An aspartate flanked by two glycines sits in a loop of this target, a DNA-binding protein from Haloglomus. The site took in that loop, neighbouring strands and a helical face, and the binder was a 122-residue nanobody. All structures and outcomes here were computed, and none was tested by experiment.

Target sequence: MRYFDLVLASGGDSLHPIDGRLAAASGITRELLHHVDGYGDGTGALLYRLRGDPEAAAVAVQGDGLLDYDVTDPDADGGFYCYVRLIPADPTGTLLALCYEHALIIETPVTFREDGSLRVRIVGQHETLREALTTVSDGVQVTVEEVGHYTPGREDARSLLTERQRDIFETAVDRGYYRIPRGITQTELADELELAPSTVDEHLRKAESTMLSSILEQHQAQGSERA

Starting nanobody: QVQLQESGGGLVQAGGSLRLSCAAAGRTSKILHQGWFRQAPGKEREFVGTMLISSRRRYYADSVKGRFIISRDNAKNTVYLQMNSLKPEDTAVYYCAAYVAKNGYYYGKQYWGQGTQVTVSS

Folding the sequences together gives this model.
Amino acid sequence: MRYFDLVLASGGDSLHPIDGRLAAASGITRELLHHVDGYGDGTGALLYRLRGDPEAAAVAVQGDGLLDYDVTDPDADGGFYCYVRLIPADPTGTLLALCYEHALIIETPVTFREDGSLRVRIVGQHETLREALTTVSDGVQVTVEEVGHYTPGREDARSLLTERQRDIFETAVDRGYYRIPRGITQTELADELELAPSTVDEHLRKAESTMLSSILEQHQAQGSERA
Amino acid sequence: QVQLQESGGGLVQAGGSLRLSCAAAGRTSKILHQGWFRQAPGKEREFVGTMLISSRRRYYADSVKGRFIISRDNAKNTVYLQMNSLKPEDTAVYYCAAYVAKNGYYYGKQYWGQGTQVTVSS
């Protein structure tokens, strides 16, 4: 079983006009794309994790391609969820086609890069992945960044982190914060990142909590989720 | 490959009702959803509502929820828009739209009708 890491680009275009409006809206930030679903009626659904003002998101999603939406109140972390039911447009139409027409799996959650681009991992058999990419020809530029053997579970934990949390966590790992003995202190790491030490500590603890909880939930889910 | 013909537009007083029809011809078995958009003078075209053919689910813009009802006559391949409690701001050209599958559900194309004028006088 293989994976392809894709970058979707169409001359700087967003995932969908709705996604483009969310990206451009003042006072909200896209953190994660938790869910991407297609249906046998040619429509789709997206579930976003956003940060900021839910009313700004409700305004931003209005327009072409929207069928329905809902937003939650912010939770204790200041994030909220935004559900969008939509008529697809490229590149979202291409993503839904890869999954629904070619029996490929989009690995979720998907994180947004700092430059606003979307990196998506598609999982399936090698021949199916190759055939599907040759079928995708018009209006969407798909860049394959990486191909490999799919190993479930490991990528799931890291993809639950926000881009900010991941950047801080990966910097900590790279500089030896988790080595024994440590290669860098928390204060030195904070100086390098231009953050307060308490801010670095908070982000590292959140990243650790998310990753460890994901590992434990995965073991529980494998033992208990069978209907 | 699909032709859409709207009818039923006209002039109506505020608070009144009007029913639009959109008959589809051609490769109608490939229509996945069919519905309505509108464009007021000087504005961008906006979504009004649609019906998903297989599930029969209906979706409406917030501005028309509770006032507009989409229905379908399967035998005639015709979708209707029943517009009730009409307001002057509903004045627009109403376009029928149909999303037609080609080589799969997500490789389809949207087809448009010519539009029908609806005018709501105050």

Numbering is sequential along each chain and follows no antibody scheme. At the start, the binder's CDR1 lay against target Asp41, Gly42 and Ile87, and CDR2 against Asp41, Leu67, Asp68 and Arg85. CDR3 reached from the loop to the helix bearing Leu96, Ala97 and Tyr100. Each variant was built on the baseline, the best design up to that point.

Predicted binding strength for the leucine 52 to threonine variant seemed higher than for the starting design. This CDR2 position rested against target Asp41 with either side chain, but binder Ser55 now hydrogen-bonded to Asp41, and binder Tyr99 gained contact with target Pro88, including a hydrogen bond to its backbone. A smaller, polar residue probably suited the carboxylate better and let its neighbours settle closer. This variant became the baseline.

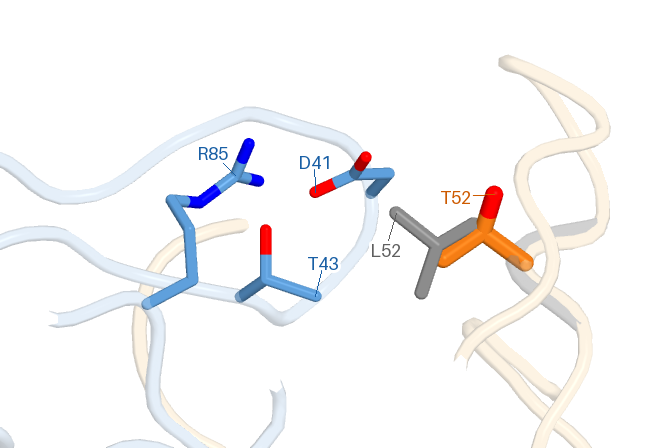
Leucine 52 to threonine beside target Asp41, Thr43 and Arg85, with the old side chain gray, the new one orange and target residues blue. Throughout, dashed lines are the polar contacts of just the one model drawn; some don't hold up in repeat predictions, and the text doesn't count them.

The glycine 108 to glutamine variant was assessed next, and its predicted binding was weaker than the baseline's. In CDR3, the glycine had made no lasting contact, and the glutamine only grazed target Pro88 and Ala97. Binder Tyr106 picked up target Ala97 and Glu101, while binder Tyr59 lost Asp68. The added side chain may have shifted the binder while offering little itself. Glycine stayed.

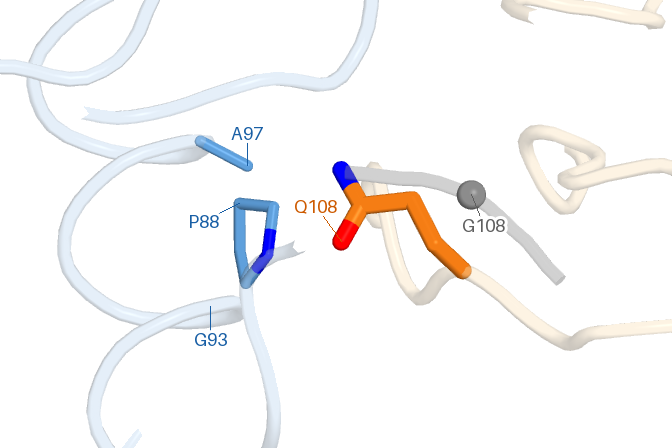
Glycine 108 to glutamine, with target Pro88, Gly93 and Ala97.

Against the target, a variant combining histidine 33 to isoleucine, serine 55 to asparagine and glycine 108 to glutamine was predicted to perform worse than the baseline. In CDR1, His33 had touched target Gly42 and Ile87 and hydrogen-bonded to the Gly42 backbone; isoleucine kept only Ile87. Asn55 preserved the bond to Asp41, and Gln108 merely brushed the target. Binder Leu32 and Tyr99 lost Gly42 and Tyr59 lost Asp68, although Thr50 and Tyr106 found new contacts. Gln108 had already been unfavourable alone, so the effect of the other two swaps was unclear. None was kept.

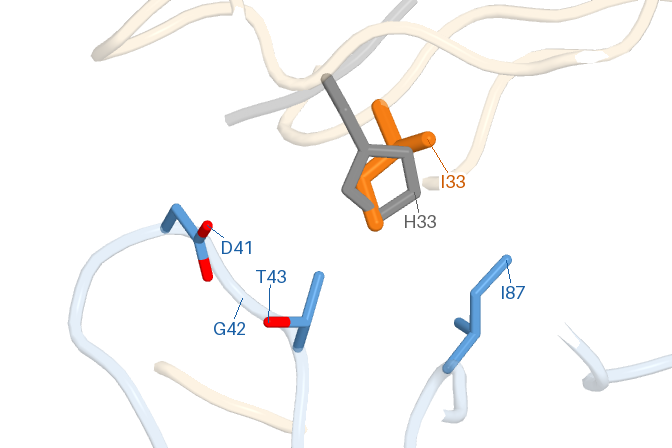
Histidine 33 to isoleucine, with target Asp41, Gly42, Thr43 and Ile87.

Together, serine 54 to aspartate, tyrosine 59 to phenylalanine and tyrosine 107 to leucine made predicted binding stronger. In CDR2, Ser54 had hardly reached target Asp41, and Asp54 made no lasting contact. Phe59 gave up the tyrosine's hydrogen bond to Arg85 and its contact with Asp68, lying against Leu67 and Arg85 instead. In CDR3, Leu107 dropped the tyrosine's hydrogen bond and contact with target Asp90, kept Gly93 and Ala97, and added Val136. Binder Tyr99 also lost its hold on Pro88. Better nonpolar packing may have outweighed the lost hydrogen bonds, though no single swap could be credited. All three entered the baseline.

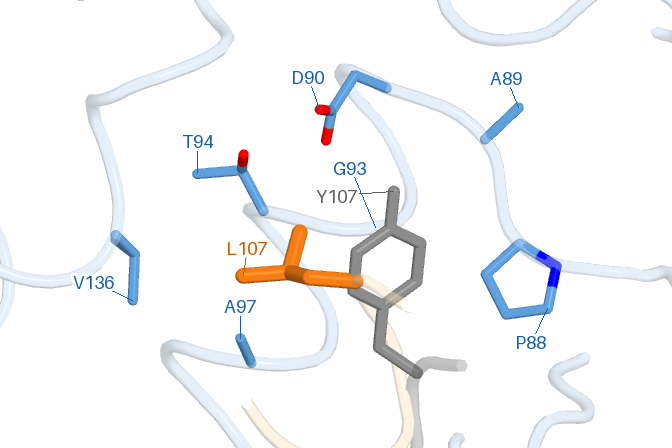
Tyrosine 107 to leucine, with target residues including Asp90, Gly93, Ala97 and Val136.

In the predictions, phenylalanine 59 to tyrosine, tyrosine 105 to methionine and glycine 108 to glutamine together appeared to compromise binding severely. In the baseline, Phe59 lay on target Leu67 and Arg85, Gly108 had no stable partner, and Tyr105 in CDR3 touched Gly40 while making a backbone hydrogen bond with Glu101. The variant could not be placed reliably, so there were no new contacts to compare and no way to divide the blame. The baseline stood.

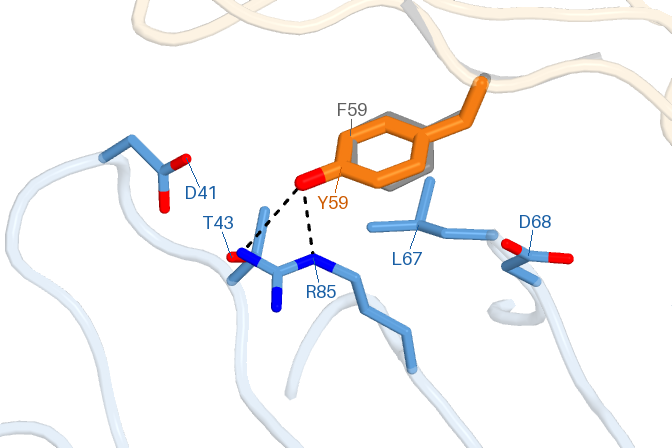
Phenylalanine 59 to tyrosine, with target residues including Leu67, Asp68 and Arg85.

Computed binding strength for the threonine 52 to histidine variant seemed far lower than for the baseline. Threonine had fitted against target Asp41, whereas histidine left the binding mode uncertain. An imidazole can pair with a carboxylate, but the ring was probably too bulky this close to the loop. Threonine was retained.

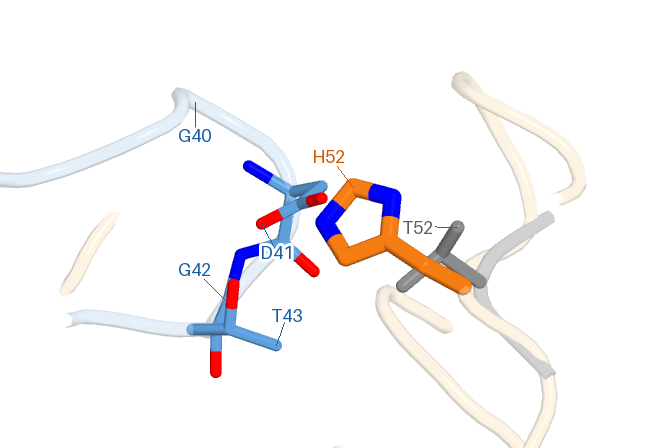
Threonine 52 to histidine, laid onto the earlier design's pose, with target Gly40, Asp41, Gly42 and Thr43.

When histidine 33 to isoleucine was assessed alone, its predicted binding was much weaker than the baseline's. No dependable pose emerged. Isoleucine could offer target Ile87 a hydrophobic partner, as it had earlier, but its side chain could not replace the histidine's hydrogen bond to the Gly42 backbone. That bond was a likely reason to prefer histidine, which stayed.

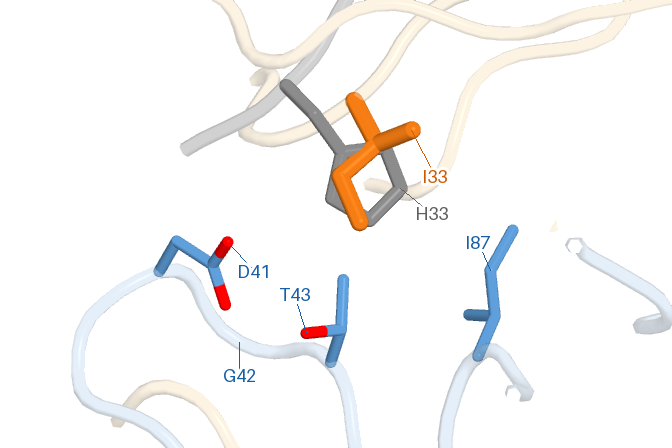
Histidine 33 to isoleucine as a single swap, with target Asp41, Gly42, Thr43 and Ile87.

Against the target, glycine 108 to glutamine, now alone on the newer baseline, was predicted to perform far worse. Where glycine had made no stable contact, glutamine hydrogen-bonded to the backbone of target Gly42. However, binder His33 lost its own bond to that backbone, Leu32 lost Asp41, and framework Asp62 lost its hydrogen bond to target Tyr69. The glutamine seemed to compete with His33, and its new bond came at the expense of established ones. As on the earlier baseline, a side chain here appeared to disturb the fit, and the swap was dropped.

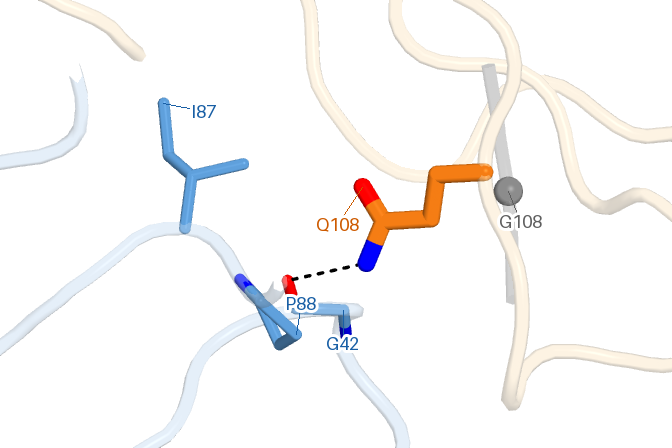
Glycine 108 to glutamine, with target Gly42, Ile87 and Pro88.

Tyrosine 99 to phenylalanine made predicted binding much weaker. This CDR3 tyrosine had rested on target Gly42 and Ile87, and without its hydroxyl the binder had no convincing placement. The contacts did not explain this, since the ring remained and Tyr99 showed no hydrogen bond to the target in this baseline. Tyrosine was kept.

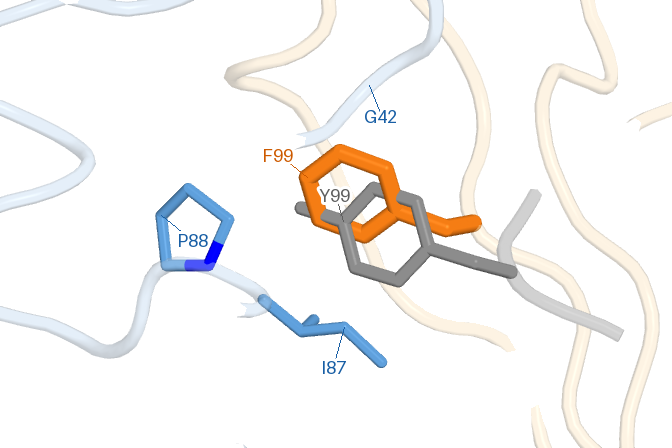
Tyrosine 99 to phenylalanine, with target Gly42, Ile87 and Pro88.

As modelled, tyrosine 106 to aspartate appeared to compromise binding heavily. Tyr106 had bridged the target's loop and helix from CDR3, packing against Gly38, Gly93, Leu96, Tyr100 and Glu101 and hydrogen-bonding to the backbone of Tyr39 and Gly40. The aspartate variant gave no trustworthy complex. A short, charged side chain would probably leave that space unfilled and bring a negative charge near Glu101. The swap was discarded.

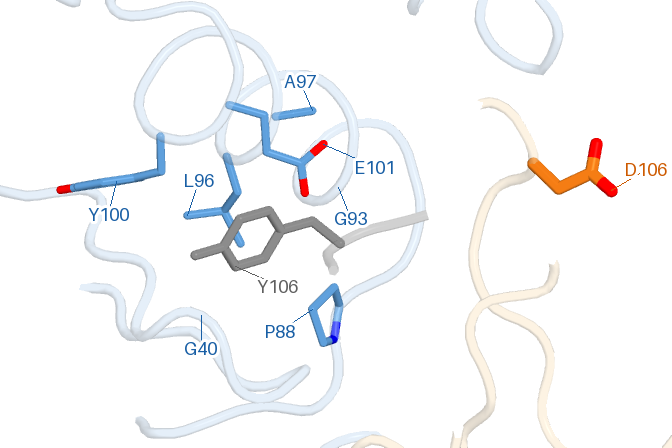
Tyrosine 106 to aspartate, laid onto the earlier design's pose, with target residues including Gly40, Leu96, Tyr100 and Glu101.

Predicted binding strength for the threonine 52 to tyrosine variant seemed far below the baseline's. Threonine's contact with target Asp41 gave way to an unresolved pose, as it had with histidine. Leucine had been accommodated, threonine had improved on it and both rings had fared badly, which suggested limited room at this position. Threonine remained.

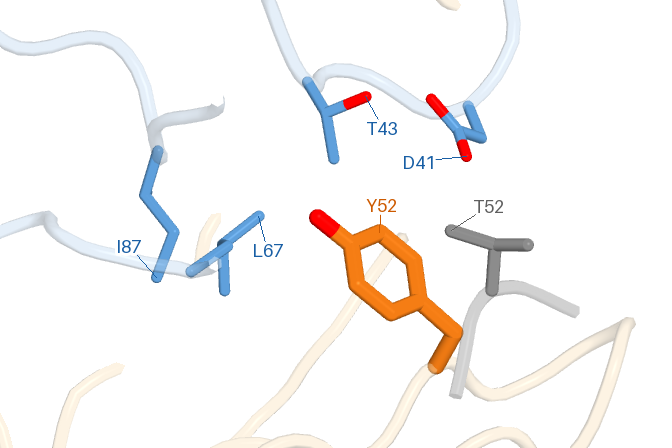
Threonine 52 to tyrosine, with target Asp41, Thr43, Leu67 and Ile87.

A variant carrying histidine 33 to isoleucine, phenylalanine 59 to tyrosine and tyrosine 99 to phenylalanine was assessed, and its predicted binding was much weaker than the baseline's. Its position on the target was uncertain. The swaps altered both His33 and Tyr99, which had shared target Gly42 and Ile87, along with the ring on Leu67 and Arg85. Since Ile33 and Phe99 had each caused a large drop alone, the result said little about position 59. The baseline was unchanged.

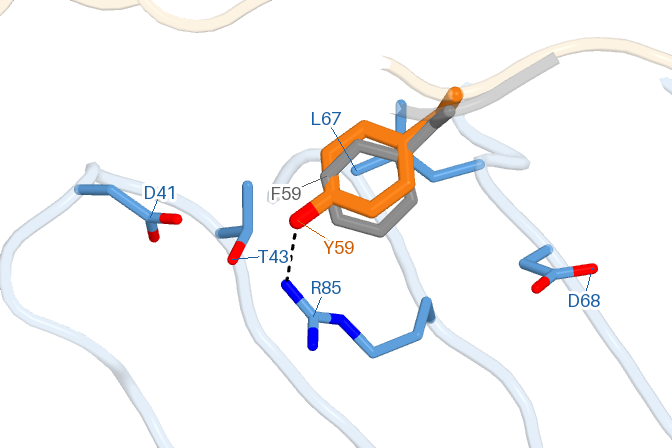
Phenylalanine 59 to tyrosine, with target Asp41, Thr43, Leu67, Asp68 and Arg85.

Against the target, the tyrosine 99 to leucine variant was predicted to perform far worse than the baseline. No reliable arrangement replaced the tyrosine's packing on target Gly42 and Ile87. Taken with the phenylalanine result, this suggested that hydrophobic bulk was not enough. The hydroxyl may have helped to shape CDR3, although the contacts did not show that. Tyr99 stayed.

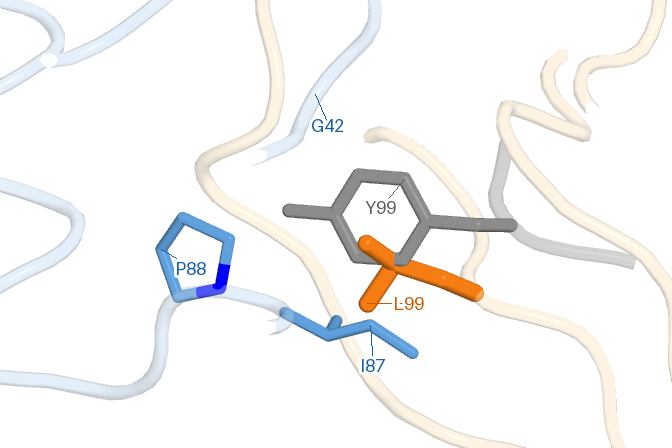
Tyrosine 99 to leucine, with target Gly42, Ile87 and Pro88.

Combining leucine 32 to tyrosine, asparagine 103 to aspartate and leucine 107 to valine made predicted binding much weaker. Leu32 in CDR1 had lain on target Asp41 and Gly42, Asn103 in CDR3 had just reached Glu101, and Leu107 had covered Gly93, Ala97 and Val136. The variant could not be positioned with confidence. Crowding at the loop, repulsion from Glu101 and a shorter reach toward Val136 were all plausible, but could not be separated. None of these swaps was adopted.

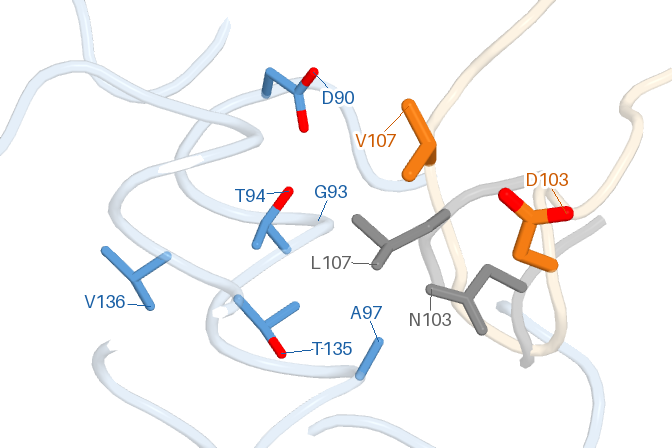
Leucine 107 to valine and asparagine 103 to aspartate, with target residues including Gly93, Ala97 and Val136.

The best design overall therefore carried leucine 52 to threonine, serine 54 to aspartate, tyrosine 59 to phenylalanine and tyrosine 107 to leucine. It was predicted to bind far better than the start, with moderate confidence in the modelled interface.

Final nanobody: QVQLQESGGGLVQAGGSLRLSCAAAGRTSKILHQGWFRQAPGKEREFVGTMTIDSRRRFYADSVKGRFIISRDNAKNTVYLQMNSLKPEDTAVYYCAAYVAKNGYYLGKQYWGQGTQVTVSS

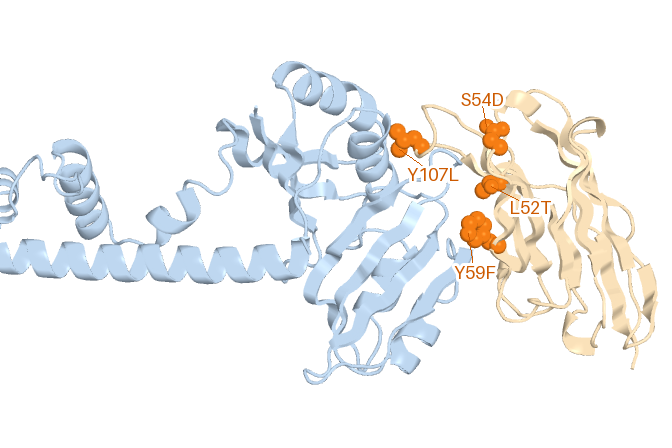
The whole final complex, with the target pale blue, the binder pale orange and the side chains that differ from the start as orange spheres.

The predictions favoured a close fit around the target's loop from Tyr39 to Gly42. On the binder, that meant a small polar residue at 52 and a hydrogen-bond donor at 55 for Asp41, histidine at 33 for the Gly42 backbone, and tyrosine at 99 over Gly42 and Ile87. Tyrosine at 106 joined the loop to the helix at Leu96 and Tyr100. The preferred design also put leucine at 107 against Ala97 and Val136 and phenylalanine at 59 against Leu67 and Arg85, though these were gained only as part of a group. Framework Phe47, Asp62 and Lys65 met target Leu67, Tyr69 and Asp68 respectively, the last through a salt bridge, and were never varied.

The predictions argued against rings at 52, isoleucine at 33, phenylalanine or leucine at 99, aspartate at 106, and glutamine in place of the glycine at 108, even when it brought a hydrogen bond of its own.